The starting design was a 63-residue minibinder that laid its helix across a bacterial PPOX class F420-dependent enzyme, with its strands resting against a neighbouring target loop.

Target sequence: MNTLLTDQHTNLLASAQIGHMATSDSKGVPRIIPVCFVEVSGNIYSMIDKKPKVTDMTKLKRLQNILSNPNVSFLIDHYEEDWDKLWYLQINGKASLIDTPHSEMHDQLIRKYPPYTVMNVSHQPLIRIIPESINLWVNNN

Starting binder: MRVRLGPESKRYYLYRVRIGDEIVEIVLSKLADHDELDMAVLFLMLYAQRKGKPFSLELIEDR

All structures and effects on binding described here were computed by a prediction model, and none was tested at the bench.

Near the start of the binder's helix, Asp33, Asp35 and Asp38 faced a basic patch made of target Arg31, Lys51 and Arg62. Further along, binder Met39, Leu42, Phe43, Met45 and Leu46 covered a mostly nonpolar surface around target Ile18, Pro34, Cys36 and Tyr113. The strands met the target loop from Lys51 to Val54. This design served as the first lead.

## Design 1: Tyr13His, Leu42Tyr

Binder Tyr13 lay against target Lys53 and Val54, and Leu42 against target Pro34, Val35 and Cys36. With these substitutions, predicted binding deteriorated relative to the current lead. Tyr42 kept the same neighbours, but His13 made no lasting contact. Either a looser hold on the loop or the extra bulk at 42 could have been responsible.

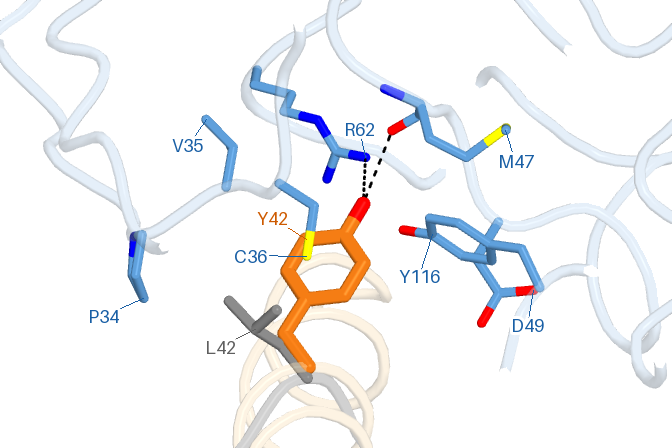
Leu42Tyr beside target Pro34, Val35 and Cys36, with the old side chain gray, the new one orange and target residues blue. Dashes in these pictures mark polar contacts in a single prediction; the text goes by what most predictions agree on, which may be fewer bonds.

## Design 2: Tyr15Trp, Phe43Gly, Met45Phe

Binder Tyr15 hydrogen-bonded to the backbone of target Pro52, Phe43 covered target Ile18 and Pro34, and Met45 met target Tyr113 and Pro115. The combination appeared highly detrimental to modelled binding, and the binder could not be placed reliably. Glycine removes a side chain and destabilizes helices, making it a suspect, although the larger rings may also have fitted poorly.

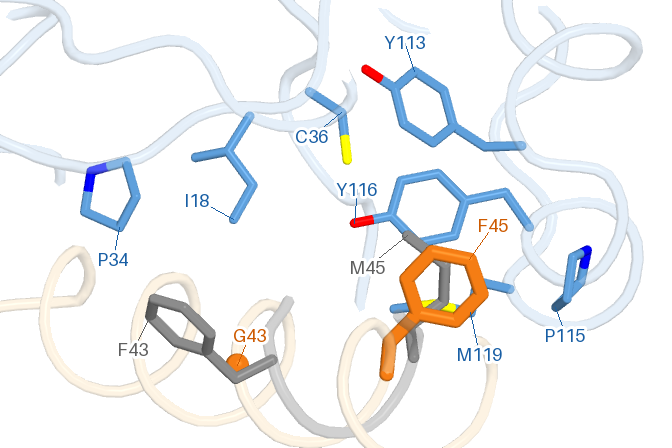
Met45Phe and Phe43Gly near target Ile18, Pro34, Tyr113 and Pro115.

## Design 3: His34Glu, Leu42Pro, Ile60Leu

Binder His34 touched target Val54 and shared a backbone hydrogen bond with target Lys59. Leu42 sat on the target's Pro34 stretch, while Ile60 had no regular partner. Carrying these substitutions, the binder was predicted to be weaker than the current lead. Glu34 lost Val54 and the hydrogen bond, and Pro42 lost target Pro34. A mid-helix proline may also have distorted the binding face.

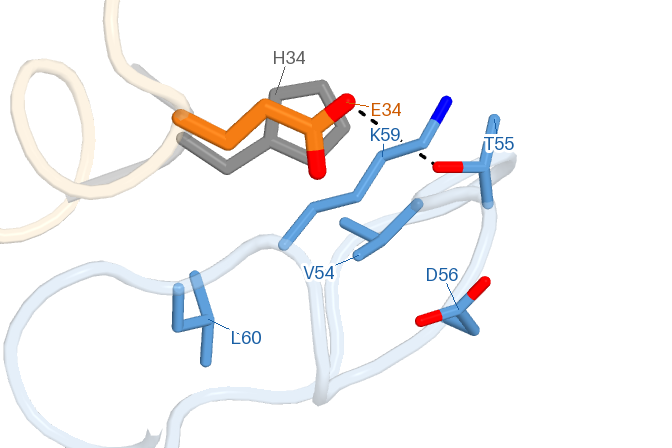
His34Glu beside target Val54, Asp56 and Lys59.

## Design 4: Tyr15Leu, Asp33Ile, Leu59Trp

Binder Tyr15 and Leu59 both touched target Pro52, and Asp33 formed a salt bridge with target Arg31. Predicted binding stayed about the same, so the lead was retained. Leu15 met target Val54, Ile33 leaned on Arg31, and Trp59 had no stable contact. New contacts from binder Lys30 and His34 to the target loop may have offset the losses.

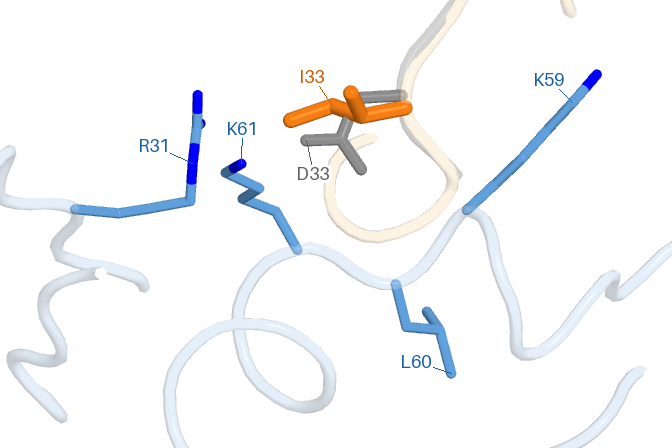
Asp33Ile near target Arg31, Lys59 and Lys61.

## Design 5: Val17Ala, Ala32Ser, Gln49Tyr

Of these binder residues, only Gln49 engaged the target, hydrogen-bonding to its Gln17 and the backbone of its Lys112. The set appeared detrimental to computed binding. Tyr49 still rested on target Pro114 and Pro115 but lacked those hydrogen bonds, a plausible cause. The other substitutions remained off the interface, though they could have affected the fold.

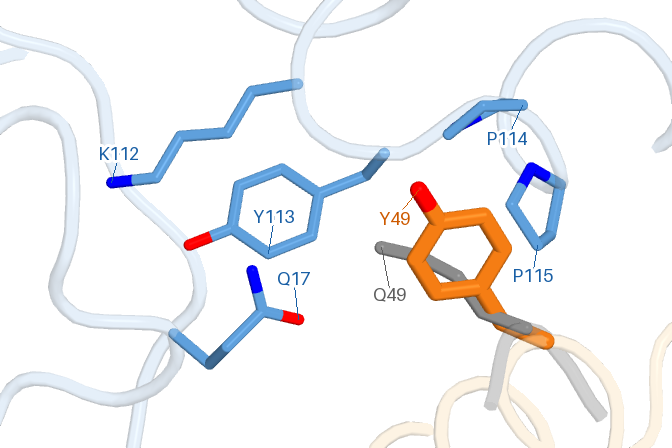
Gln49Tyr among target Gln17, Lys112, Pro114 and Pro115.

## Design 6: Asp35Glu, Leu37Ala, Leu46Arg

Binder Asp35 paired with target Arg31 and Arg62, Leu37 touched target Lys51 and Val54, and Leu46 touched target Ile18 and Tyr113. With these changes, the binder was expected to be weaker than the current lead. No dependable arrangement emerged, but placing arginine on a nonpolar patch and trimming Leu37 could each have cost packing.

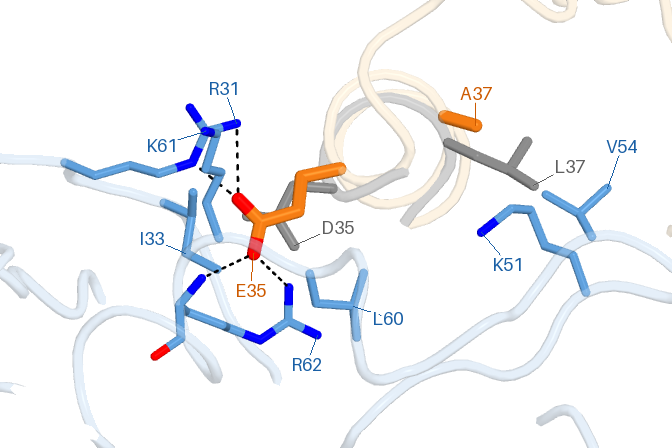
Asp35Glu and Leu37Ala near target Arg31, Lys51, Val54 and Arg62.

## Design 7: Asp33Tyr

This single substitution replaced the binder loop aspartate that paired with target Arg31. Predicted binding improved, and the design became the current lead. Tyr33 and binder Asp35 both settled against target Lys61, and neither position kept its salt bridge to Arg31. An aromatic ring along the lysine's hydrocarbon stem was probably worth more than those charge pairs.

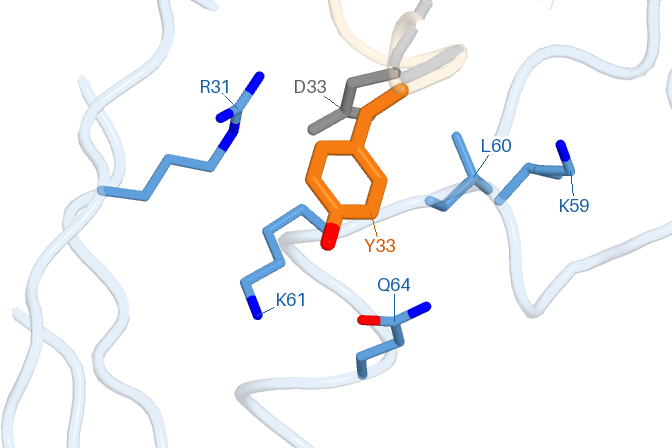
Asp33Tyr with target Arg31 and Lys61.

## Design 8: Leu37Lys, Phe55Gln

Binder Leu37 lay along target Lys51, and Phe55 covered target Pro115 and Met119. The pair appeared severely detrimental to predicted binding, leaving the binder's position uncertain. Lys37 would have brought a positive charge close to Lys51, while Gln55 would have offered less nonpolar surface, and either might have hurt.

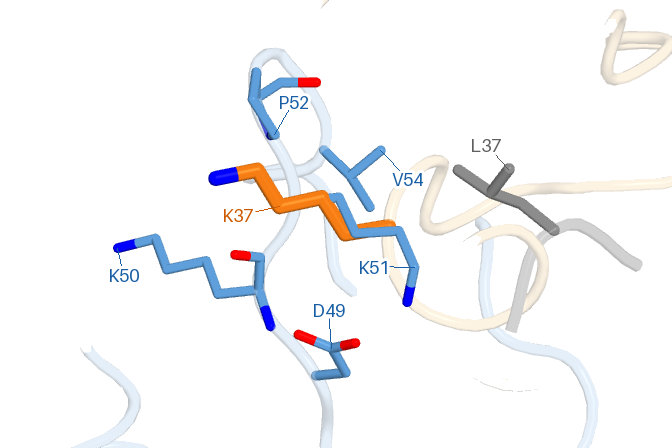
Leu37Lys, overlaid on the earlier design's pose, near target Lys51 and Val54.

## Design 9: Glu36Ser, Phe43Leu

Binder Glu36 only grazed target Arg31, whereas Phe43 sat on target Ile18 and Pro34. Carrying both substitutions, the binder was modelled as far weaker than the current lead, with no trustworthy placement. Leucine may have been a poor stand-in for the ring, or serine may have weakened the helix and its attraction to the basic patch.

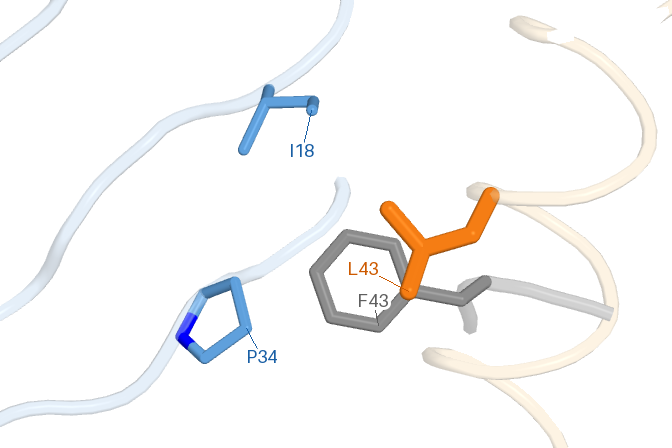
Phe43Leu beside target Ile18 and Pro34.

## Design 10: Met39Leu, Leu46Gln, Asp62Glu

Binder Met39 touched target Ile33 and Pro34, Leu46 met target Ile18 and Tyr113, and Asp62 paired with target Lys53. Relative to the current lead, predicted binding deteriorated sharply, and the complex was too uncertain to read contacts from. Polar Gln46 on a hydrophobic surface seemed the likeliest cause, as the other changes were conservative.

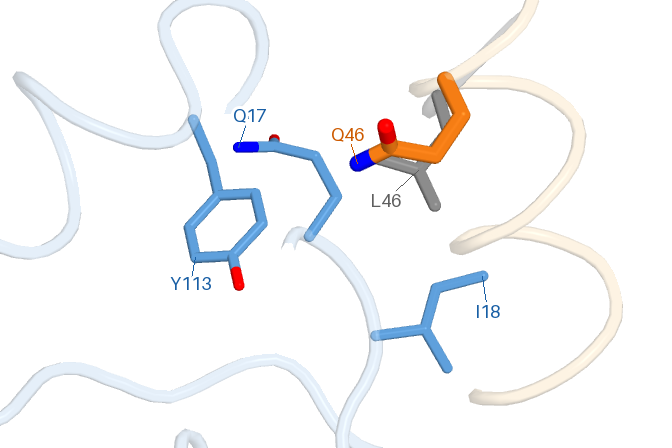
Leu46Gln near target Gln17, Ile18 and Tyr113.

## Design 11: His34Tyr, Met39Ile

Binder His34 rested against target Val54 and Lys59, and Met39 against target Ile33 and Pro34. These substitutions appeared beneficial to computed binding and joined Tyr33 in the lead. Tyr34 kept the backbone hydrogen bond to Lys59 and also reached target Asp56, while Ile39 retained methionine's partners. The larger ring may have covered the loop better, though neither change was tried alone.

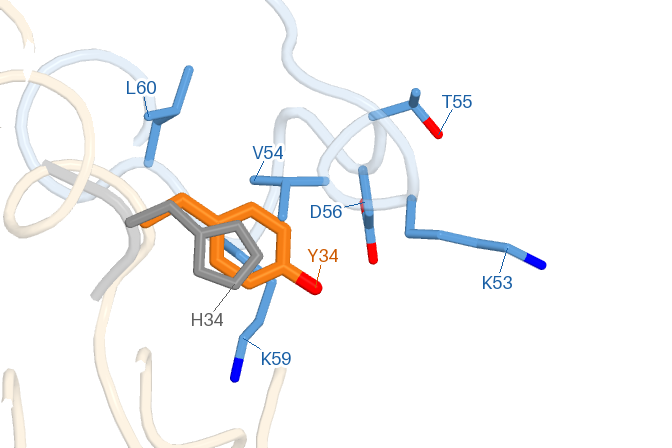
His34Tyr against target Val54, Asp56 and Lys59.

## Design 12: Leu28Phe, Leu42Met, Phe55Met

Binder Leu28 scarcely reached target Val54, Leu42 lay along target Pro34 to Cys36, and Phe55 met target Pro115 and Met119. With these substitutions, the binder was predicted to be stronger and became the current lead. Phe28 now rested on Val54, Met42 kept leucine's partners, and Met55 held only Met119. Binder Leu46 gained target Cys36, while binder Phe43 lost target Ile18. The longer reach at 28 and the flexible methionines may together have let the binder seat better.

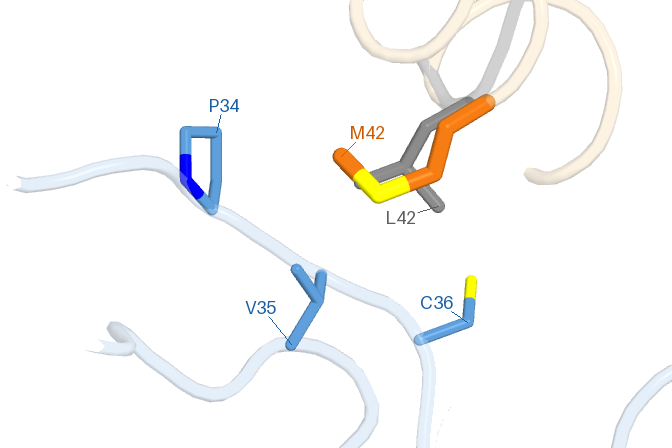
Leu42Met along target Pro34, Val35 and Cys36.

## Design 13: Phe28Tyr, Tyr34Trp, Leu37Glu

Binder Phe28, Tyr34 and Leu37 clustered around target Val54, with Leu37 also touching target Lys51. Modelled binding fell far below that of the current lead. Trp34 preserved the tyrosine's contacts, but Tyr28 disengaged and Glu37 only brushed Lys51, despite their opposite charges. Losing the nonpolar cover around Val54 was a likely reason.

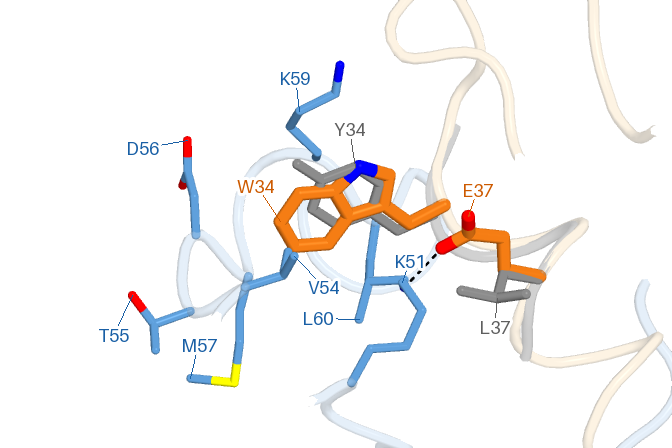
Tyr34Trp and Leu37Glu near target Lys51, Val54 and Lys59.

## Design 14: Phe28Tyr, Asp35Thr

Binder Phe28 touched target Val54, while Asp35 hydrogen-bonded to the backbone of target Lys61 and Arg62 and formed a salt bridge with the latter. The pair appeared strongly detrimental to predicted binding, and no reliable pose was found. Neutral, branched threonine probably could not replace that anchor, although Tyr28 was shared with the previous design and may have contributed.

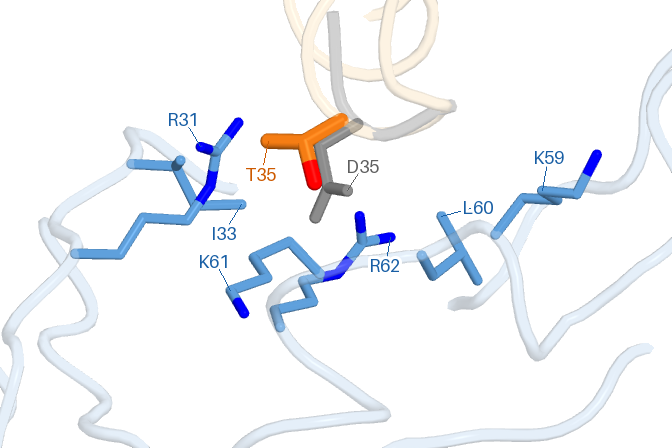
Asp35Thr, overlaid on the earlier design's pose, near target Leu60, Lys61 and Arg62.

## Design 15: Leu37Gln, Asp38Tyr, Leu46Phe

Binder Leu37 touched target Lys51 and Val54, Asp38 bridged target Lys51 and Arg62, and Leu46 met target Ile18, Cys36 and Tyr113. Carrying this set, the binder was expected to be much weaker than the current lead. Gln37 lost Val54, and Phe46 kept the same partners. Tyr38 reached widely, including to target Val35, Asp49 and the Cys36 backbone, but those gains apparently did not repay the lost salt bridges and loop packing.

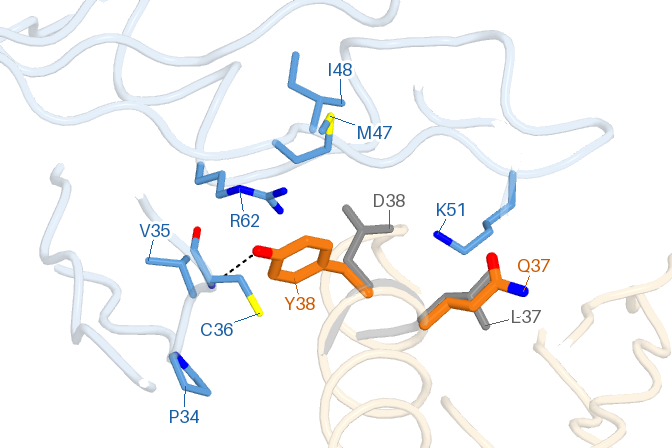
Asp38Tyr and Leu37Gln among target Val35, Cys36, Lys51 and Arg62.

## Design 16: Met45Glu

Binder Met45 was nestled among target Cys36, Tyr113, Pro115 and Tyr116. With this substitution alone, predicted binding deteriorated. Glu45 left those partners, touched target Thr117 and sat close to target Asp49. Lost hydrophobic packing and repulsion between the acids probably both contributed.

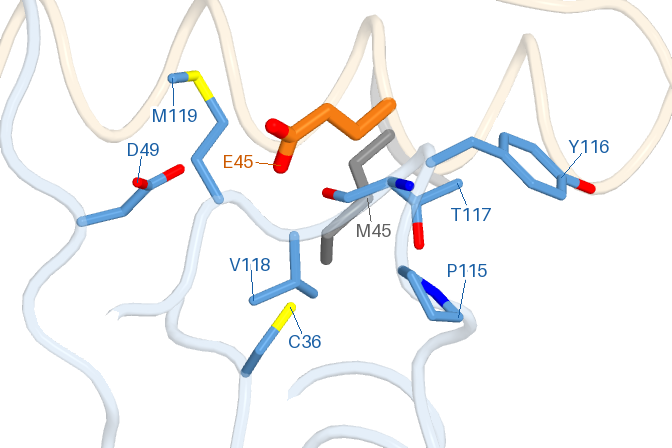
Met45Glu near target Cys36, Asp49, Tyr116 and Thr117.

## Design 17: Tyr13Gly, Tyr33Ser, Leu46Asp

Binder Tyr13 held target Lys53 and Val54, Tyr33 lay on target Lys61, and Leu46 covered the patch around target Ile18. The substitutions appeared very damaging to computed binding, and the docking was unresolved. Removing the rings while putting a charge on a nonpolar surface plausibly undermined several parts of the interface at once.

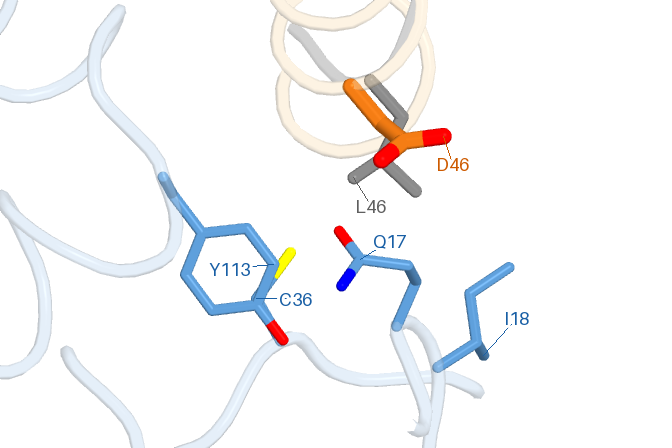
Leu46Asp, overlaid on the earlier design's pose, near target Ile18, Cys36 and Tyr113.

## Design 18: Tyr33Asn, Tyr34Arg, Leu46Met

Binder Tyr33 touched target Lys61, Tyr34 spanned target Val54, Asp56, Lys59 and Leu60, and Leu46 met target Ile18, Cys36 and Tyr113. So altered, the binder was predicted to be far weaker than the current lead. Asn33 hydrogen-bonded to target Arg31, Arg34 bonded to the Asp56 backbone but lost Lys59, and Met46 lost Cys36. Binder Asp35 regained Arg31 while releasing Leu60 and Lys61, again suggesting that Arg31 was the less useful partner.

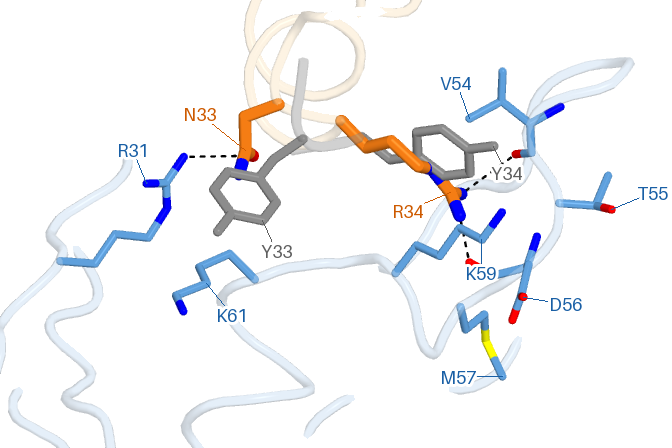
Tyr34Arg and Tyr33Asn near target Arg31, Asp56, Lys59 and Lys61.

## The resulting binder and what the target favored

The best overall was design 12, predicted to bind far better than the start. It carried Leu28Phe, Asp33Tyr, His34Tyr, Met39Ile, Leu42Met and Phe55Met.

Final binder: MRVRLGPESKRYYLYRVRIGDEIVEIVFSKLAYYDELDIAVMFLMLYAQRKGKPMSLELIEDR

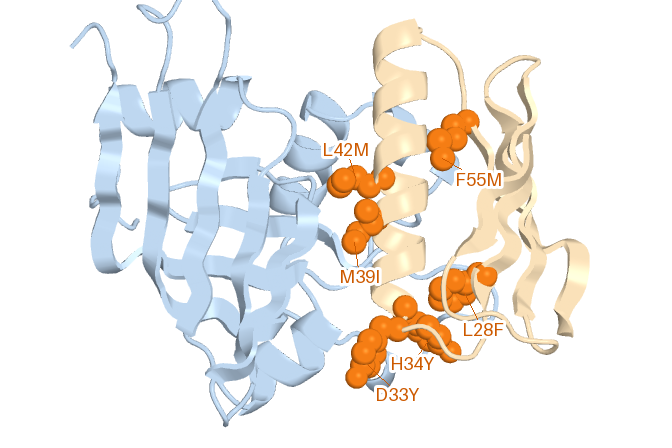
The final complex, with the target pale blue, the binder pale orange and side chains that differ from the start as orange spheres.

The predictions favored aromatic and nonpolar side chains against the target stretch from Lys51 to Lys61, despite its many charges. Binder Tyr33 lay on Lys61, while binder Tyr13, Phe28, Tyr34 and Leu37 surrounded target Val54. Acidic residues seemed valuable where they had specific partners: binder Asp35 at the backbone and side chain of target Arg62, and binder Asp38 between target Lys51 and Arg62. Salt bridges to target Arg31 were dispensable.

Along the rest of the helix, the predictions favored hydrophobic residues at binder positions 39, 42, 45 and 46, facing target Ile18, Ile33 to Cys36 and Tyr113, with binder Gln49 supplying hydrogen bonds at the edge. Keeping binder Phe43 looked prudent, although its final contacts did not explain why.

Designs fared worse in the predictions when they put charged or polar residues at binder positions 37, 45 or 46, tyrosine at 28, or glycine or proline within the helix, or when they replaced Asp35 or Asp38. Only Asp33Tyr and Met45Glu were tried alone, so the best-supported preferences were for tyrosine over aspartate at 33 and methionine over glutamate at 45.